A minibinder against a DUF1653 domain-containing protein

A methionine on one of the target's strands stands out at this site, with several binder side chains gathered around it. The target is a DUF1653 domain-containing protein, and the binder is a 65-residue chain with three helices. Every structure and binding outcome here is computed, and nothing has been measured.

Target sequence: MNVLQEDRSMQLQPGLYRHYKGPQYRVFSVARHSETEEEVVFYQALYGDFGMWVRPLSMFLESVEVDGEHVPRFALVEAEPSLFSRT

Starting binder sequence: ESPLLRLLREMVAETTDPEMIRQLIRMMRRMIENMKNVDSPRARRNKAALRAMIRRLERKLAALQ

Predicted structure:
Amino acid sequence: MNVLQEDRSMQLQPGLYRHYKGPQYRVFSVARHSETEEEVVFYQALYGDFGMWVRPLSMFLESVEVDGEHVPRFALVEAEPSLFSRT
Amino acid sequence: ESPLLRLLREMVAETTDPEMIRQLIRMMRRMIENMKNVDSPRARRNKAALRAMIRRLERKLAALQ
């Protein structure tokens, strides 16, 4: 059985991310929405009131087009250990 | 208030899995820690809501053991 393609190992790396417009966010985890089965990203703004957000995983991972170039909407700045690992 | 808090409340109410409970507690504690130096009315409300959810999860965990 090929677990890697069916496993959620392609899940988002938790850690510090930068939005392409500059602001930083901390990503905590991905969860599956119970009704739609859509995967969503739990993350928090590291500015202002430190707002807490949820976004579909596919939209979080999207690239955006800036002046004809594709850049990631959110780019990993610093990886953090998963809060869900057993150690 | 925030969409994340609404989703978290639903997850807290529905979860019966001890490992998921522990993971939610760790995540919520990290959210509070990230806000430790933020002192606005919205931040205070969000921290209070997170703390209440943690207490509920801790009670659920104790009841499952």

That methionine is the target's Met52, which meets the binder's Leu4, Leu5, Met31, Asn46 and Leu50. The binder's first helix also covers target Phe42, while its second lies across target Phe28, Leu83 and Phe84. Polar contacts go to the target's Arg26, Gln44, Asp49 and Glu80. All mutations are in the binder, and the starting sequence serves as the current lead until another displaces it.

The design with Arg30Leu and Arg55Glu should bind about as avidly as the current lead. In the second helix, leucine keeps the packing on target Phe28 and Leu83. It gives up arginine's salt bridge to target Glu80 but also removes a positive charge near the target's Arg26, and these effects may cancel. Binder position 55, in the third helix, has no steady contact either way. Neither mutation is kept.

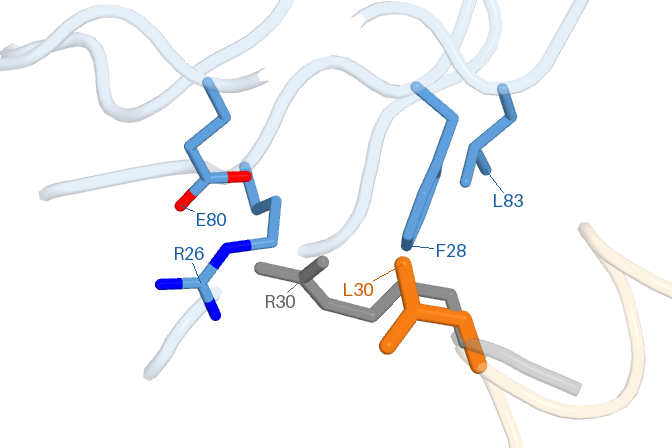
Arg30Leu near target Arg26, Phe28, Glu80 and Leu83, with the old side chain gray, the new one orange and target residues blue. Dashes in these pictures mark polar contacts in a single prediction; a bond that most other predictions lack is treated as absent in the text.

Leu24Met with Arg30Lys is likely on par with the current lead, which stays. Either side chain at binder position 24, in the second helix, only grazes the target. Lys30 packs on the target's Phe28 and Arg26, keeping the like-charge pairing while losing Glu80 and Leu83. The salt bridge appears dispensable.

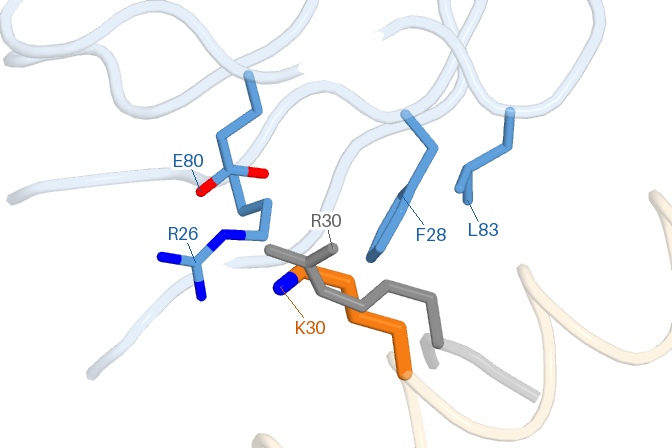
Arg30Lys with target Arg26, Phe28, Glu80 and Leu83.

Introducing Leu7Phe and Met31Ser decreases predicted affinity. In the current lead, binder Leu7 rests on target Phe42, and binder Met31 packs on Phe28 and Met52 while its backbone hydrogen-bonds to Gln44. The variant cannot be placed reliably. A bulky ring might crowd the first contact, or serine might leave a gap at the second, but the two cannot be separated and both are dropped.

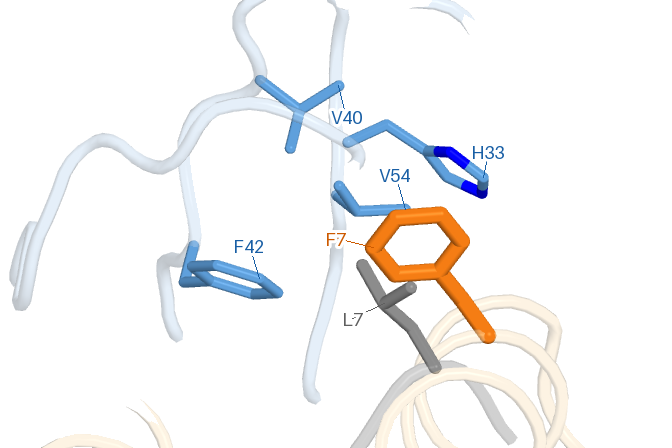
Leu7Phe beside target His33, Val40, Phe42 and Val54.

Met35Gly leaves predicted affinity about as it is. Binder Met35, late in the second helix, only brushes target Gln44, Asp49 and Phe50, so there may be little contact to lose. The glycine variant's placement is uncertain, however, which makes this weak evidence of tolerance. Methionine stays.

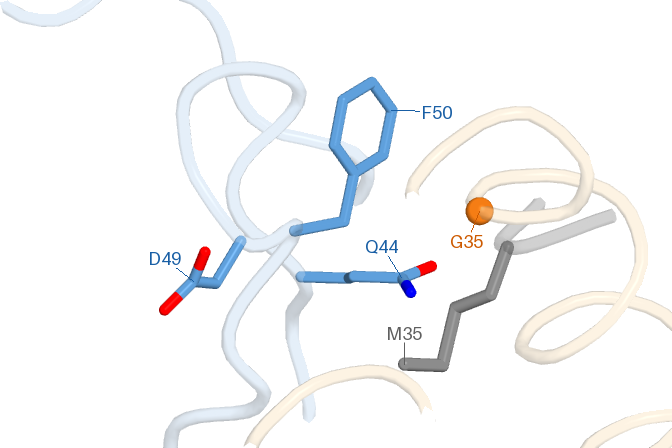
Met35Gly near target Gln44, Asp49 and Phe50.

With Met35Arg and Asn46Tyr, predicted binding worsens. The pair puts a charge at the lightly touching binder position 35 and a large ring in the third helix, where Asn46 packs on target Met52. No dependable pose emerges to show which is responsible, and neither is carried forward.

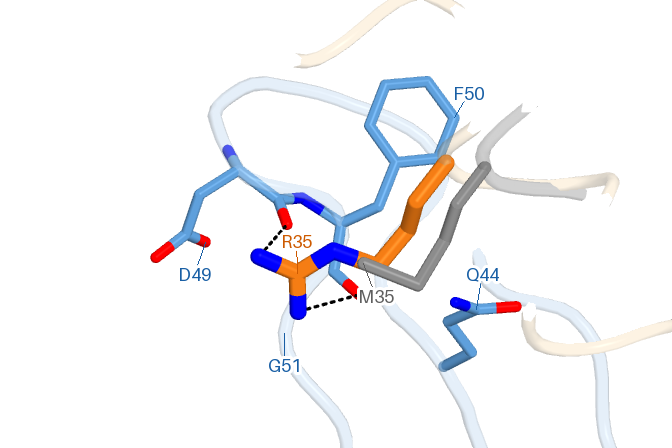
Met35Arg near target Gln44, Asp49, Phe50 and Gly51.

A binder carrying Arg30Ile and Met31Ile is expected to match the current lead. Ile30 packs on target Phe28 and Leu83 without the salt bridge. Ile31 preserves methionine's packing on target Phe28 and Met52 and the backbone hydrogen bond to Gln44, suggesting that another sizeable hydrophobic residue can do this job. Elsewhere, binder Leu4 gains target Val54, while binder Asn34 loses its hydrogen bond to target Arg26. The current lead stands.

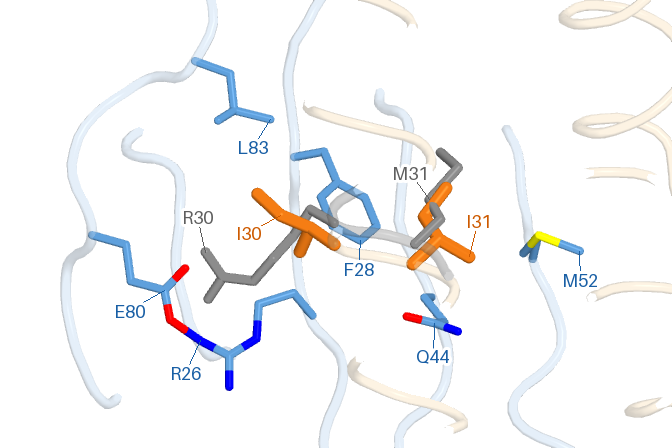
Met31Ile and Arg30Ile among target Arg26, Phe28, Gln44, Met52, Glu80 and Leu83.

Met27Phe likely gives a looser binder and is set aside. From the second helix, binder Met27 reaches target Phe28, Phe42, Leu83 and Phe84. The variant's pose is unresolved, but a flexible chain plausibly fits among those side chains better than a rigid ring, even though both are hydrophobic.

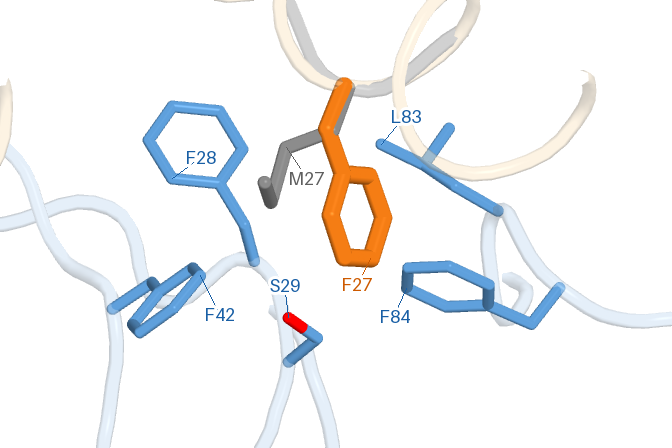
Met27Phe, laid onto the earlier design's pose, with target Phe28, Ser29, Phe42, Leu83 and Phe84.

Introducing Arg26Ala leaves computed affinity essentially unchanged. This is the binder's own Arg26, in the second helix, and both it and alanine merely skim target Leu83. The long charged side chain seems to contribute little, and the mutation is not adopted.

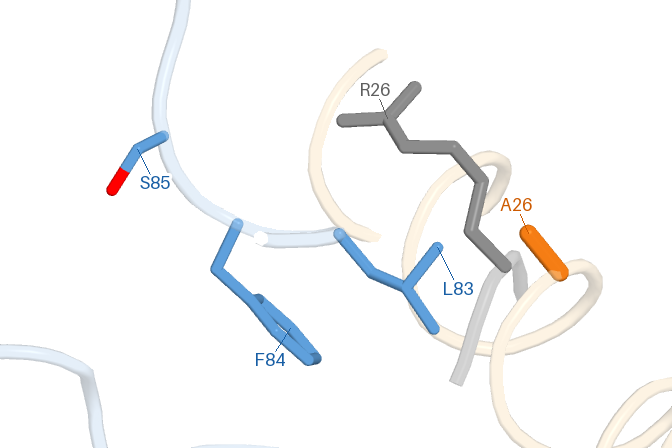
Binder Arg26Ala near target Leu83, Phe84 and Ser85.

Met20Glu greatly improves predicted affinity. Binder Met20, early in the second helix, has no steady partner, whereas glutamate packs on target Val3 and hydrogen-bonds to its backbone. Binder Leu7 also picks up target Met1. A carboxylate can accept a hydrogen bond from an exposed backbone amide, which may help gather the target's N-terminal segment against the binder. This design becomes the current lead.

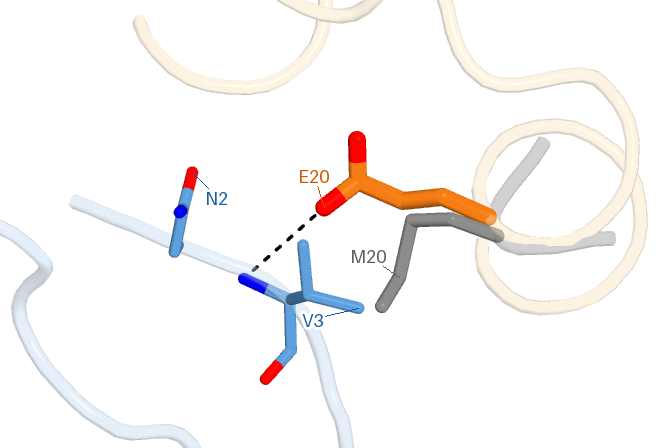
Met20Glu beside target Asn2 and Val3.

With Glu20Leu, modelled binding worsens. Leucine packs on the target's Leu4 and Phe84, and the binder's Gln23 and Leu24 gain contacts with Phe84. However, the hydrogen bond to target Val3 disappears, as does binder Leu7's contact with Met1. Together with the methionine result, this suggests that position 20 benefits more from a hydrogen-bond acceptor than from hydrophobic bulk. Glutamate stays.

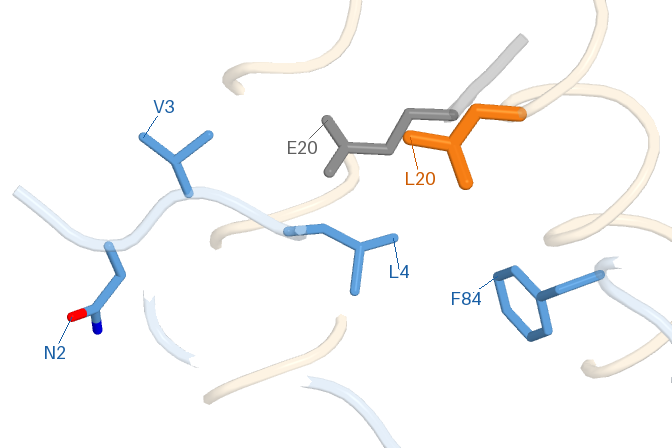
Glu20Leu with target Asn2, Val3, Leu4 and Phe84.

The Asn46Lys design should bind less avidly than the current lead. Lysine keeps the packing on target Met52 and adds a hydrogen bond to the Asp49 backbone, and binder Ser2 gains one to the Met52 backbone. Meanwhile, binder Leu7 and Met11 lose target Met1, and binder Glu20 loses its bond to Val3. Those distant losses may outweigh the gains, and the current lead is retained.

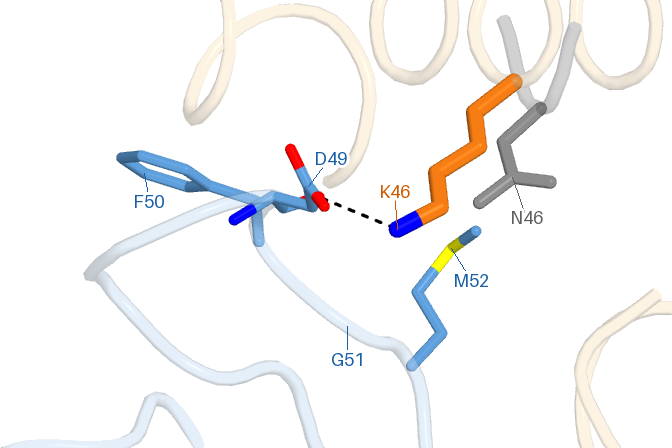
Asn46Lys beside target Asp49, Phe50, Gly51 and Met52.

Met35Val is likely far looser than the current lead and is discarded. Binder Met35 packs on target Phe50 in the current lead, and valine does too. The hydrogen bond to target Val3 and the packing on Met1 vanish again, but the local contacts do not explain so large a drop, particularly given the earlier, uncertain tolerance of glycine.

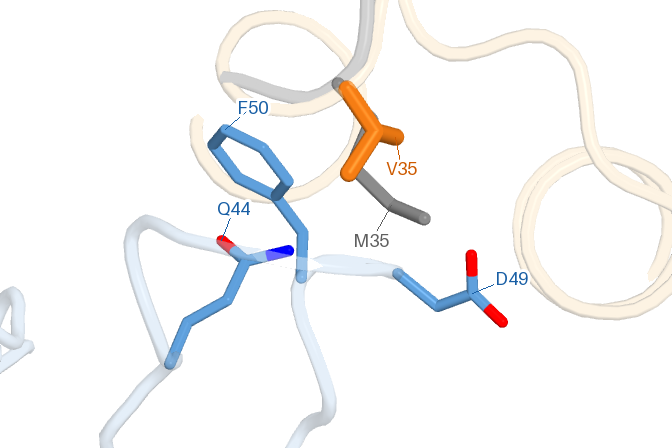
Met35Val near target Gln44, Asp49 and Phe50.

Introducing Ser2Asp increases predicted affinity by a large margin. Binder Ser2, just ahead of the first helix, hardly reaches target Met52, whereas aspartate packs on it and hydrogen-bonds to its backbone. Binder Pro3 now meets target Trp53, and binder Leu4 gains Val54 and a backbone-to-backbone hydrogen bond with Met52. The start of the helix appears to fasten onto the target strand. That seems to outweigh losing the bond to target Val3, binder Leu7's packing on Phe42 and binder Arg42's salt bridge to Asp49. The current lead now carries Ser2Asp and Met20Glu.

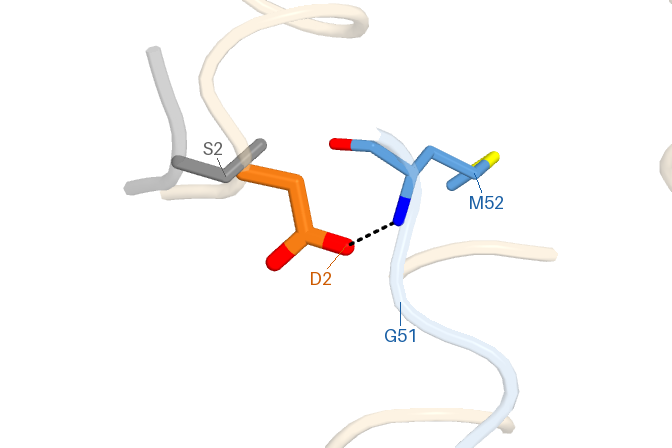
Ser2Asp against target Gly51 and Met52.

Met31Lys sharply weakens predicted affinity and is not kept. Binder Met31 lies against target Phe28 and Met52, and the lysine variant has no trustworthy pose. Placing a charge between those nonpolar side chains is probably costly. That reading fits both the tolerated design containing Ile31 and the poorer one containing Ser31.

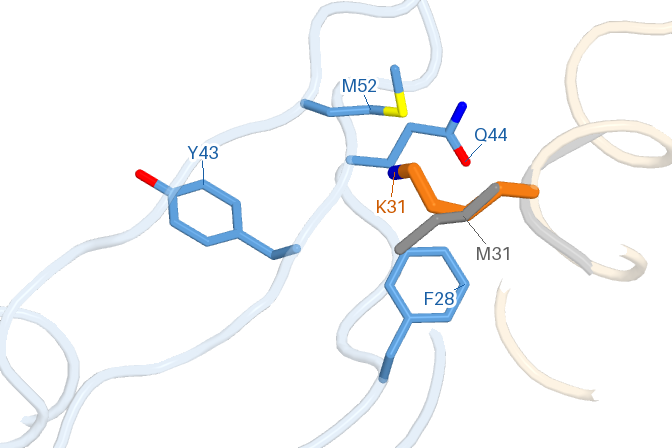
Met31Lys, laid onto the earlier design's pose, with target Phe28, Tyr43, Gln44 and Met52.

With Asp39Asn, predicted binding holds. Binder position 39 sits in the loop between the second and third helices and has no lasting target contact in either form, so its charge appears to matter little. Binder Leu7 regains target Phe42 without a clear benefit, and the current lead is unchanged.

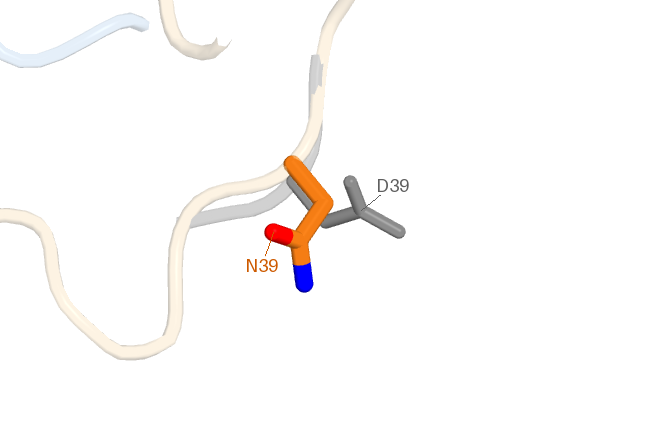
Asp39Asn, with no target residue close enough to be drawn.

The design combining Val38Ala and Asn46Lys should bind more avidly than the current lead. In the binder's loop, valine packs on target Asp49 and Phe50, while alanine touches only Phe50. Lys46 again packs on target Met52 and bonds to the Asp49 backbone. Binder Asp2 gains target Gly51, Leu7 returns to target Phe42, and Met31 adds packing on target Gln44. Lysine alone was unfavorable earlier, so the smaller loop residue may make room for it, or Asp2 may have changed the setting. Neither mutation can be credited separately, and both enter the current lead.

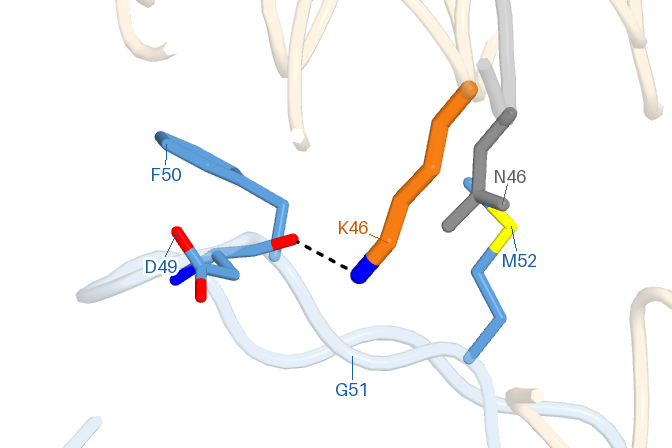
Asn46Lys in the design that also carries Val38Ala, with target Asp49, Phe50, Gly51 and Met52.

Asp2Phe likely makes a much looser binder. Aspartate's packing on target Gly51 and Met52 and its bond to the Met52 backbone give way to packing and a backbone hydrogen bond at target Val54. Binder Glu1 gains target Tyr43, Trp53 and a salt bridge to Arg55. The binder's tip seems to shift along the strand, and the new contacts apparently cannot replace the short polar anchor. Aspartate stays.

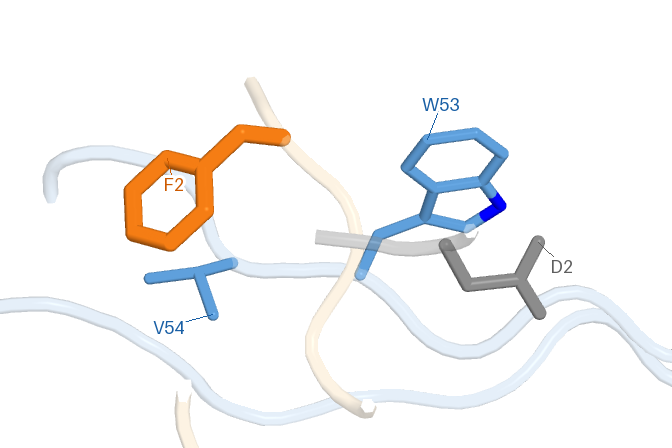
Asp2Phe with target Trp53 and Val54, the old binder laid onto the new pose.

Introducing Leu4Phe decreases predicted affinity severely, and leucine is retained. The ring still packs on target Phe42, Met52 and Val54, but loses leucine's contact with Trp53 and the backbone hydrogen bond to Met52. Binder Met11 and Met27 also leave target Phe42, and Asp2 leaves Gly51. The extra bulk probably props the binder away from the strands.

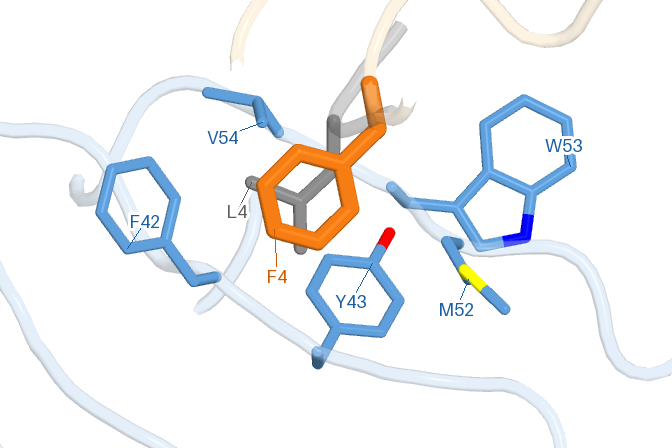
Binder Leu4Phe among target Phe42, Tyr43, Met52, Trp53 and Val54.

The best design overall carries Ser2Asp, Met20Glu, Val38Ala and Asn46Lys. It is predicted to bind far better than the starting sequence, and its interface is modelled with confidence.

Final binder sequence: EDPLLRLLREMVAETTDPEEIRQLIRMMRRMIENMKNADSPRARRKKAALRAMIRRLERKLAALQ

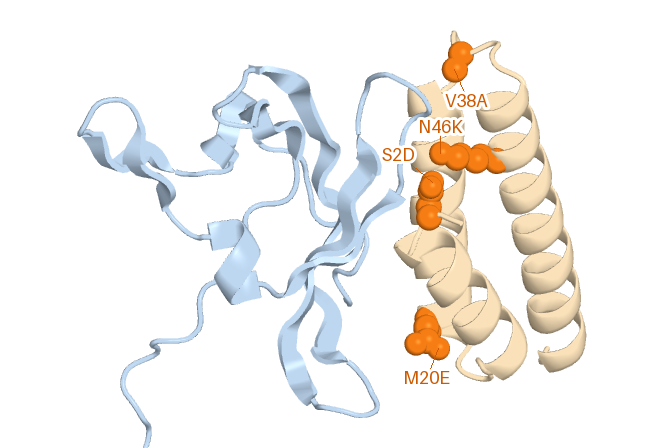
The final complex, with the target pale blue, the binder pale orange and side chains that differ from the start as orange spheres.

The predictions favor a binder that covers the target's Phe28, Phe42 and Met52 with nonaromatic hydrophobic side chains. That means leucine at binder position 4, methionine at 27, and methionine or perhaps isoleucine at 31, supported by Leu5, Leu7 and Met11. Around this core, they favor polar groups that reach the target's backbone: Asp2 at Met52, and Lys46 at Asp49 when accompanied by Ala38 and Asp2. Glu20 is preferred to methionine or leucine, although its bond to target Val3 is absent from the final model. Binder Asn34 adds hydrogen bonds to target Arg26 and Gln44, and binder Arg42 a salt bridge to Asp49.

Binder positions 24, 26, 30, 39 and 55 appear tolerant of the substitutions tried. The predictions argue against phenylalanine at binder positions 2, 4 and 27, lysine at 31 and valine at 35. They also argue against choosing a mutation for its added contacts alone, since several designs gain new ones while losing the hydrogen bonds that seem to hold the binder in place.